User: The target is dihydroneopterin aldolase from Taibaiella, possibly one domain of it: MLTVSLAGVRFHAAIGLYPQEAFLLNEIEMQISVSVESGIDTLPLIDYTRLHSIAAASVSEPAALLETVVQRIVTAINLEYPGSKLSVAVRKLNPPMPGTVAHSEVKWES

The starting binder is a nanobody: QVQLQESGGGLVQAGGSLRLSCAASGRTSSIDIMGWFRQAPGKEREFVAAIAMNVNYTNYADSVKGRFTISRDNAKNTVYLQMNSLKPEDTAVYYCAAARVRNGISEWDYWGQGTQVTVSS

In silico complex, binder last:
């Protein structure tokens, strides 16, 4: 099985429940992994730059929920690499909640 | 149930342009990806272009990159294929297709009846 990943992908994006978050952007961190069955002698091409384009597209429009960003990524990976197994994690850094919380996270694995 | 209706096919001279439309009706909220395939006589159906419905992300077959553009209008549940710099090799029946993504798996479950595009030299 071949796995290609991007980790630590960060954007400032309009992701959150409140309208003012469209102006005071949140820091979003992602990890995207795509896995396919292959033999070591005939490795398929999974393009890192396409994975980065998917990550960027997923936050280019506002969303209220991290789940929406995950859905966008999963849909785009299925368009680009149908039949692949994937792991997608999206984090909001320093979320506004009591105490000290480093991030909140939504993750999808297939 | 989802139904797809293509329009905009026809006869065009090489170097010309056409714009195809595909309107979706029925339970369209379940559609995650829409796209276009084509089939020339005696050949297998081949992928042309696809667009995600919930994110601005597209993919194209190498043979059409730079010449064809897929776009969508979610308010009308419609996708478009703008075909520029047409070649005789583009002559085919063009099919609209739609896919659902369930549990990370997509299948092209819905197909239109097709529209003929003929490019003359």
């Amino acid at each position: 099985m071949l796995t290609v990943s991007l980790a630590g992908v960060r954007f400032h994006a309009a992701i959150g429940l409140y309208p003012q978050e469209a102006f005071l952007l949140n820091e979003i961190e992602m990890q995207i992994s795509v896995s396919v069955e292959s033999g070591i002698d005939t490795l398929p091409l999974i393009d890192y730059t396409r994975l980065h384009s998917i990550a960027a597209a997923s936050v280019s429009e506002p969303a209220a929920l991290l789940e929406t960003v995950v859905q966008r990524i999963v849909t785009a990976i299925n368009l680009e690499y149908p039949g692949s197994k994937l792991s997608v994690a999206v984090r909001k850094l320093n979320p506004p909640m009591p105490g000290t919380v480093a991030h909140s996270e939504v993750k999808w694995e297939s | 149930q989802v139904q797809l209706q293509e329009s905009g096919g026809g006869l065009v001279q090489a170097g010309g342009s056409l714009r195809l439309s595909c309107a979706a009706s029925g339970r369209t909220s379940s559609i995650d990806i829409m796209g276009w395939f084509r089939q020339a006589p005696g050949k297998e159906r081949e992928f042309v272009a696809a667009i995600a419905m919930n994110v601005n992300y597209t993919n194209y077959a190498d043979s059409v990159k730079g010449r064809f553009t897929i776009s969508r209008d979610n308010a009308k549940n419609t996708v478009y294929l703008q075909m520029n710099s047409l070649k005789p090799e583009d002559t085919a029946v063009y099919y609209c297709a739609a896919a659902r993504v369930r549990n990370g798996i997509s299948e092209w479950d819905y197909w239109g009846q097709g529209t003929q595009v003929t490019v003359s030299s």

Where do they meet?

Model: The site is mostly helical, around target Arg50 to Glu61 and Gln71 to Glu80. The binder's CDR2 loop supplies most contacts, while CDR3 meets target Asn78. Numbering is sequential along each chain, not by an antibody scheme. All structures and binding effects here are computed, not measured.

User: What does N54E+V101H+G104R do?

Model: It ranks far lower than the start, with no reliable binding pose. Originally, binder Asn54 hydrogen-bonds to target Thr75, while Val101 and the Gly104 backbone engage target Asn78. Any of the three mutations could be responsible.

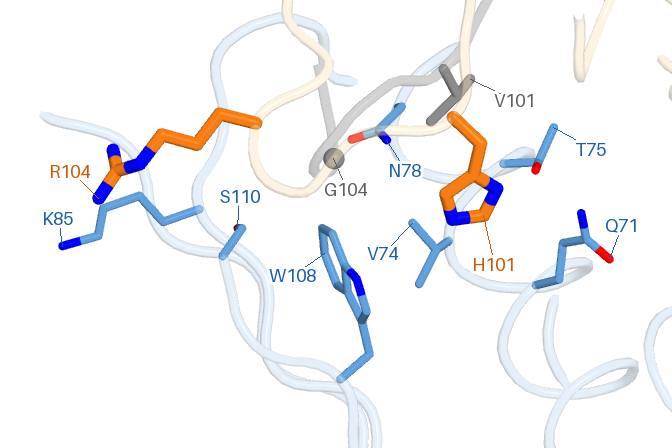
G104R and V101H near target Thr75 and Asn78, with old side chains gray, new ones orange and target residues blue. Throughout, dashed lines are the polar contacts of just the one model drawn; the text goes by what most predictions agree on, which may be fewer bonds.

User: How about D32W+I105R?

Model: Predicted affinity falls sharply. Binder Asp32 in CDR1 and Ile105 in CDR3 only graze target Thr75 and Asn78, respectively. Those faint contacts don't explain why the variant has no convincing placement.

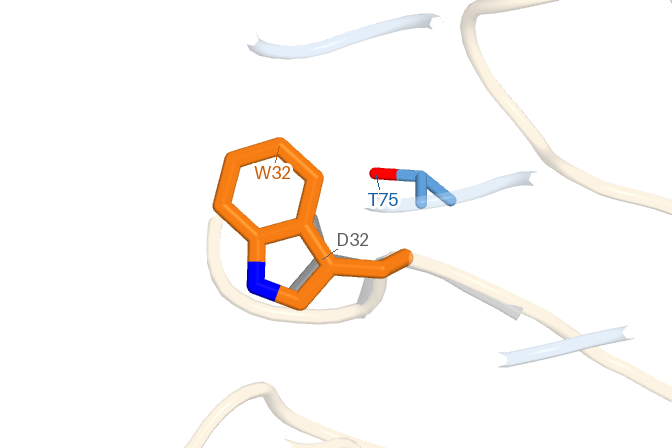
D32W by target Thr75, overlaid on the earlier pose.

User: And N54R+Y57W?

Model: This is expected to be a much weaker binder, and its pose is uncertain. Binder Tyr57 normally rests against target Ile54, Ala76 and Leu79 and hydrogen-bonds to Arg50 and Glu80. Tryptophan may not reproduce that fit, though Arg54 could also interfere.

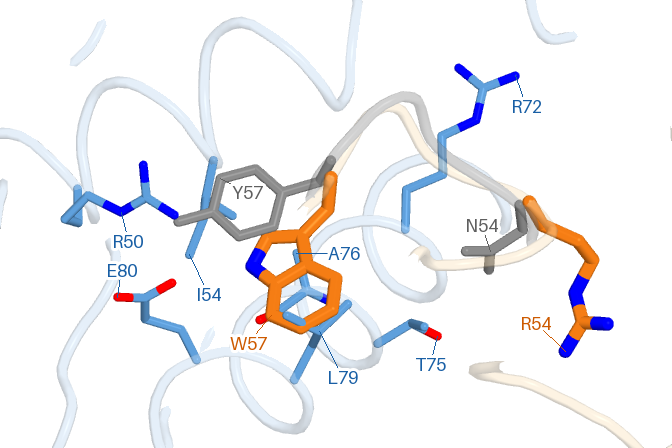
Y57W and N54R overlaid on the earlier pose, near target Arg50, Arg72 and Glu80.

User: What happens with N54Q+G104N?

Model: The pair is predicted to be very harmful, leaving no trustworthy pose. Glutamine lengthens the binder side chain that bonds to target Thr75. Replacing Gly104 restricts the backbone that bonds to target Asn78. Either might spoil the geometry.

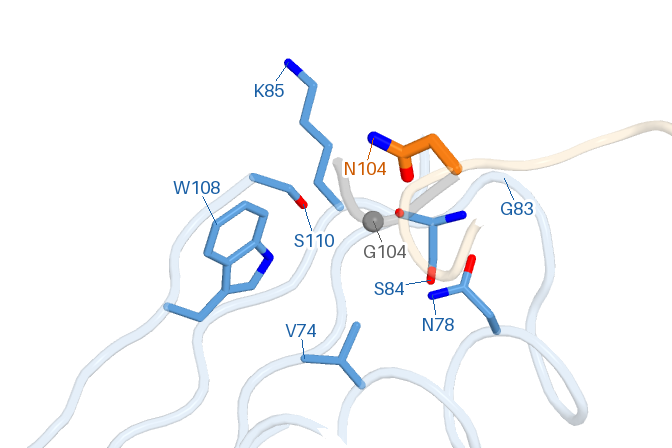
G104N by target Val74 and Asn78, overlaid on the earlier pose.

User: What about Y57F+G104A?

Model: It ranks far lower, with no dependable pose. Phenylalanine keeps binder Tyr57's ring but lacks the hydroxyl available to target Arg50 and Glu80, and alanine adds a methyl near target Asn78. At least one of these small changes seems poorly tolerated.

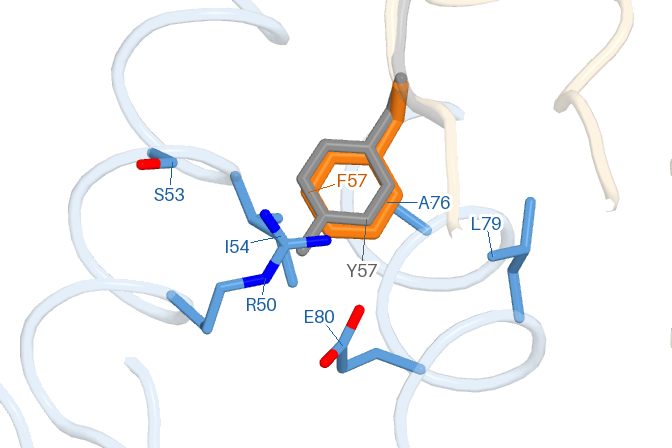
Y57F among target Arg50, Leu79 and Glu80, overlaid on the earlier pose.

User: How does A52K+Y57R fare?

Model: Predicted affinity falls steeply, and no clear pose emerges. Binder Ala52 lies at the edge of target Thr75 and Leu79, and Tyr57 covers a largely nonpolar patch. Long, positive side chains may be costly to bury there.

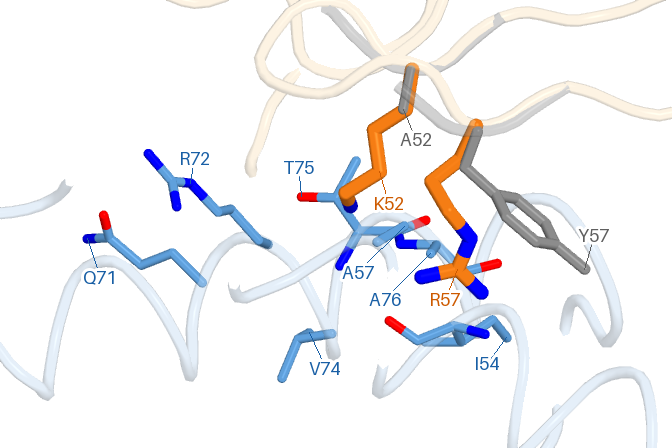
Y57R and A52K overlaid on the earlier pose, near target Ile54, Thr75 and Ala76.

User: And I51P+N54D+G104L?

Model: The trio is predicted to be very harmful, with the placement left unresolved. Binder Ile51 only brushes target Leu79, but proline could distort the strand entering CDR2. The residues bonding to target Thr75 and Asn78 change too, obscuring the cause.

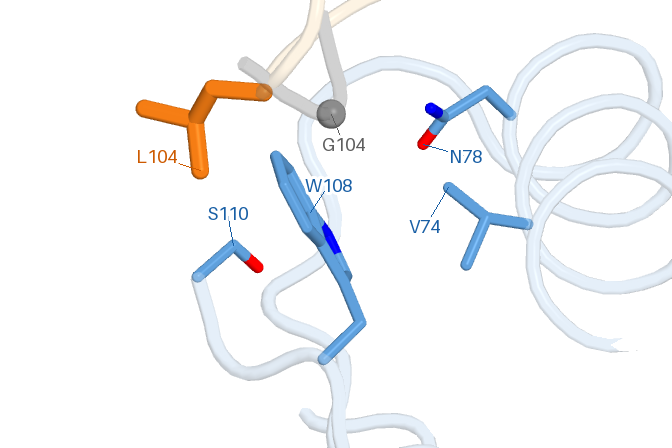
G104L near target Val74 and Asn78.

User: What comes of I51F+Y57G?

Model: A much weaker binder is expected, without a reliable pose. Glycine removes the whole binder side chain lying between target Ile54 and Leu79. That is a plausible cause, though Phe51 is not tested separately.

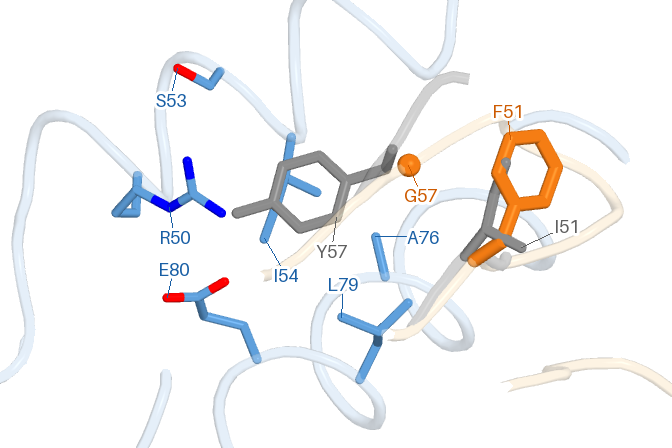
Y57G and I51F overlaid on the earlier pose, near target Ile54, Leu79 and Glu80.

User: What does V55E+N59Q do?

Model: It ranks far lower and cannot be placed with confidence. In the starting CDR2, Val55 contacts target Ala57 and Arg72, and Asn59 contacts target Leu79. Glutamate might pair with the arginine, but perhaps nonpolar contact matters more here.

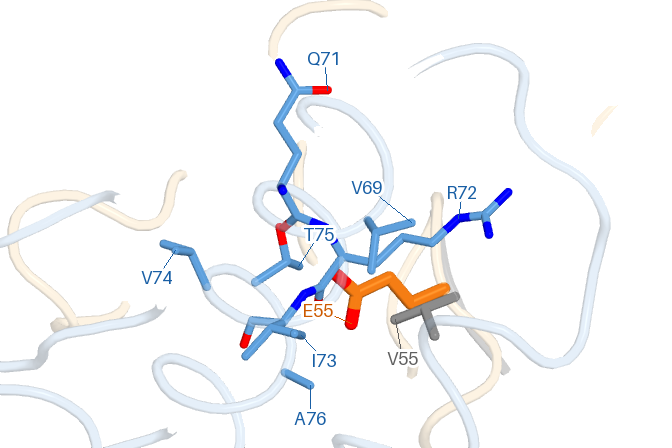
V55E by target Arg72 and Ala76, overlaid on the earlier pose.

User: How about N54L+N56Y?

Model: Predicted affinity falls heavily, and the pose is uncertain. Leucine cannot make binder Asn54's side-chain hydrogen bonds, and tyrosine adds bulk where Asn56 skims target Ala57. Their effects can't be separated.

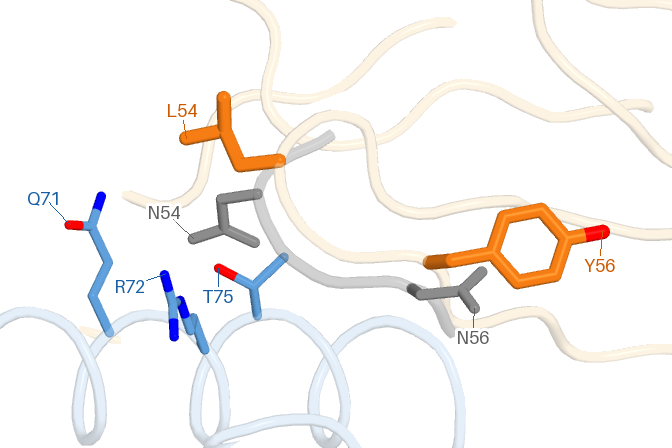
N54L and N56Y near target Gln71, Arg72 and Thr75.

User: What happens with V101I+I105R?

Model: This ranks higher than the start and becomes the current lead. In CDR3, the slightly larger Ile101 keeps valine's contact with target Asn78 and adds Thr75. Arg105 hydrogen-bonds to the target's Gly83 backbone, where isoleucine only grazed Asn78. Either may help, and Arg105's presence here suggests that Trp32 was the difficulty in the earlier pairing.

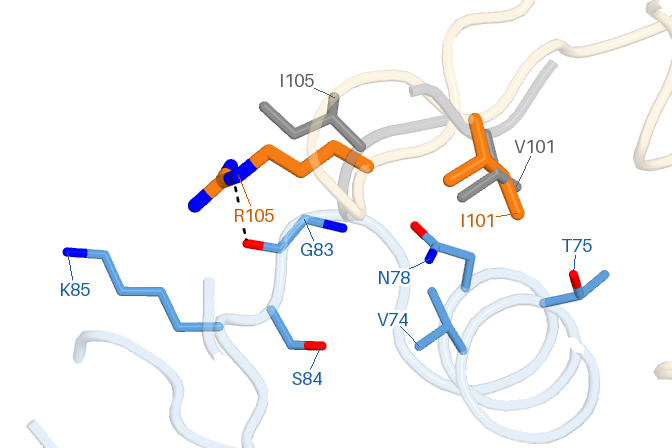
V101I and I105R near target Thr75, Asn78 and Gly83.

User: And N56G+Y57W on that lead?

Model: The pair is predicted to be very harmful, with no convincing pose. Glycine may loosen CDR2, while tryptophan displaces the binder tyrosine bonded to target Glu80. Both Trp57 variants fare badly, which casts suspicion on the larger ring.

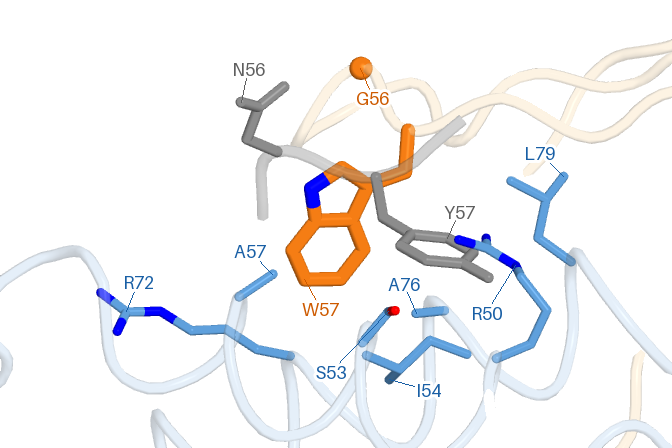
Y57W and N56G near target Ile54, Ala57 and Leu79.

User: What about T58D+S106A?

Model: Predicted affinity rises, and both mutations join the current lead. Binder position 58 trades a faint contact with target Glu80 for one with Leu79. Ala106 keeps serine's packing and backbone hydrogen bond with target Asn78, so the hydroxyl seems dispensable. Binder Ile33 and Ala50 lose some packing, and the contacts don't explain the gain.

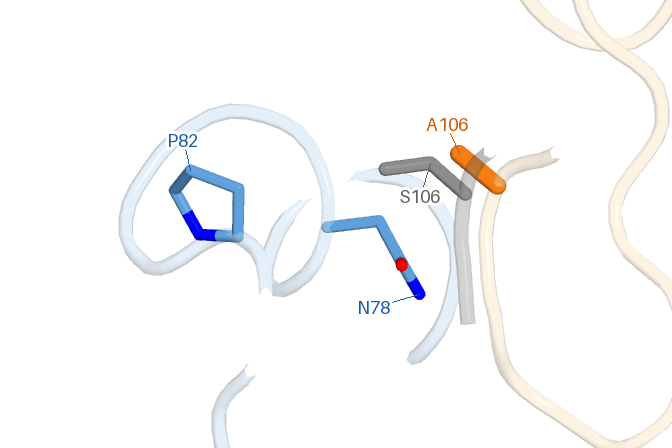
S106A beside target Asn78 and Pro82.

User: How does D32E+A52G+Y57T fare?

Model: It is expected to be a much weaker binder than the current lead. Binder Glu32 gains a hydrogen bond to target Gln71, but Gly52 and Asn54 lose touch with target Thr75. Thr57 still contacts target Ala76 and Leu79, yet gives up Ser53, Ile54 and the bonds to Arg50 and Glu80. Losing tyrosine's reach probably outweighs the new bond.

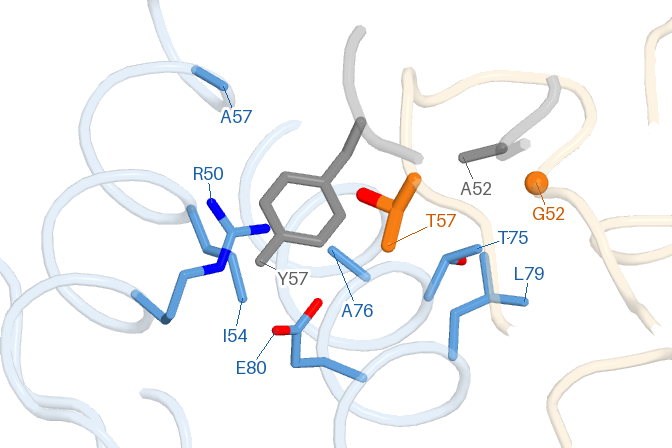
Y57T and A52G near target Arg50, Leu79 and Glu80.

User: What does I33F+V55Y+N59P do?

Model: It ranks higher and becomes the current lead, with a shifted pose. Binder Tyr55 keeps valine's contacts with target Ala57 and Arg72, adds Ser58 and Glu61, and hydrogen-bonds to the Arg72 backbone. Pro59 loses asparagine's bond to the target Leu79 backbone but lies against Leu79 and Glu80. Phe33 only grazes target Thr75, where isoleucine packed against it and Leu79.

Binder Asn56 also gains a backbone bond to target Ser60, while Asn54 loses its hold on target Arg72 and Thr75. Tyrosine's broader reach may drive the gain, but no variant isolates it.

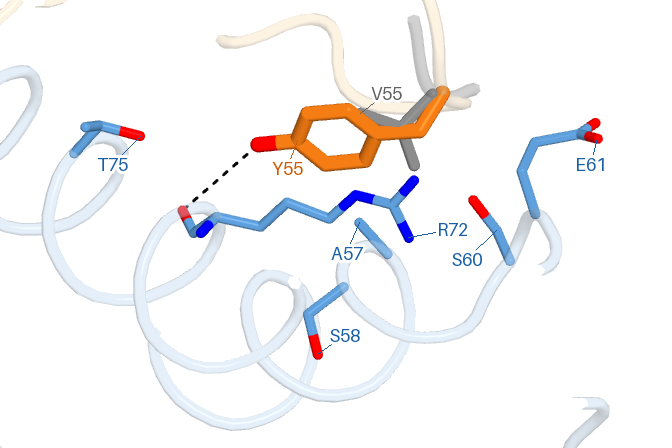
V55Y near target Ser58, Glu61 and Arg72, with the old binder overlaid on the new pose.

User: And Y55Q+G104L+R105W?

Model: Predicted affinity falls sharply, with no dependable pose. Glutamine removes the binder ring spanning target Ala57 to Arg72, while leucine and tryptophan add bulk to CDR3 at target Asn78. Either region could be responsible.

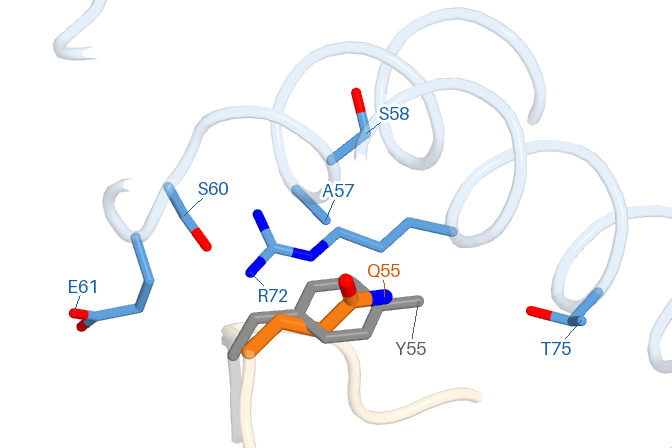
Y55Q by target Ala57, Glu61 and Arg72, overlaid on the earlier pose.

User: What comes of F33N+N56H?

Model: It ranks far lower, and its placement is unclear. Binder Asn56 fits against target Ser60, where histidine may sit poorly. Phe33 has little target contact but might support the binder's own loops.

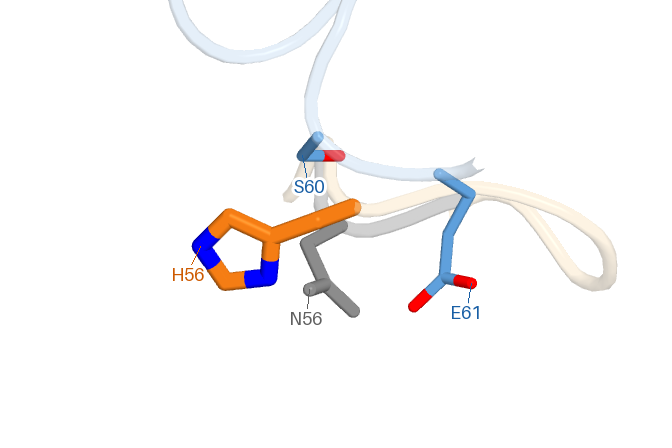
N56H by target Ser60 and Glu61, overlaid on the earlier pose.

User: How about N54L+P59T?

Model: The pair is predicted to be harmless but no clear help, so the current lead stays. Binder Leu54, like asparagine in this pose, only skims target Glu61 and Arg72. Thr59 hydrogen-bonds to target Glu80 but gives up proline's Leu79 contact. Binder Asp58 gains a backbone bond to target Arg50, while Tyr57 loses its bond to the target Ala76 backbone. These exchanges may cancel.

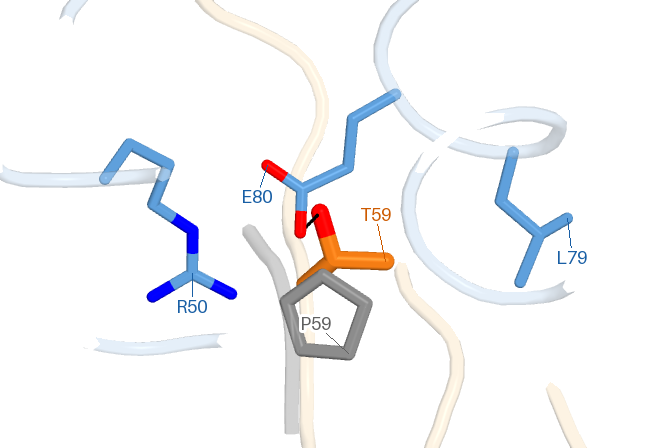
P59T near target Arg50, Leu79 and Glu80.

User: Which design is best overall?

Model: The one carrying I33F+V55Y+T58D+N59P+V101I+I105R+S106A, which ranks far higher than the start and has a confidently predicted interface: QVQLQESGGGLVQAGGSLRLSCAASGRTSSIDFMGWFRQAPGKEREFVAAIAMNYNYDPYADSVKGRFTISRDNAKNTVYLQMNSLKPEDTAVYYCAAARIRNGRAEWDYWGQGTQVTVSS

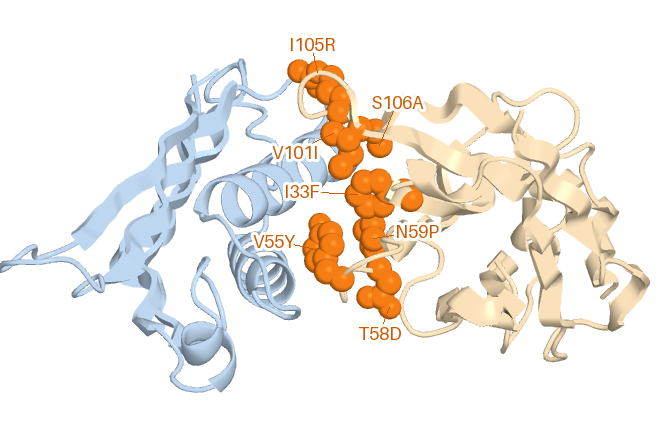
The final complex, with the target pale blue, the binder pale orange and mutated side chains as orange spheres.

User: What does this target want from a binder?

Model: The predictions favor two CDR2 tyrosines, combining broad packing with hydrogen bonds. Binder Tyr55 spans target Ala57, Ser58, Glu61 and Arg72, and Tyr57 engages target Ala76 and Glu80. Between them, Asn56 holds target Ser60 through its backbone. Position 59 accepts a compact proline or threonine against target Glu80.

In CDR3, they favor nonpolar Ile101 against target Gln71 and Thr75, with the Gly104 backbone bonded to target Asn78 and Arg105 resting on that same residue.

They argue against replacing binder Tyr57 or Gly104: every such variant ranks far lower, although each carries other mutations too. Binder Lys65 remains near target Arg50, so more positive charge there is probably best avoided.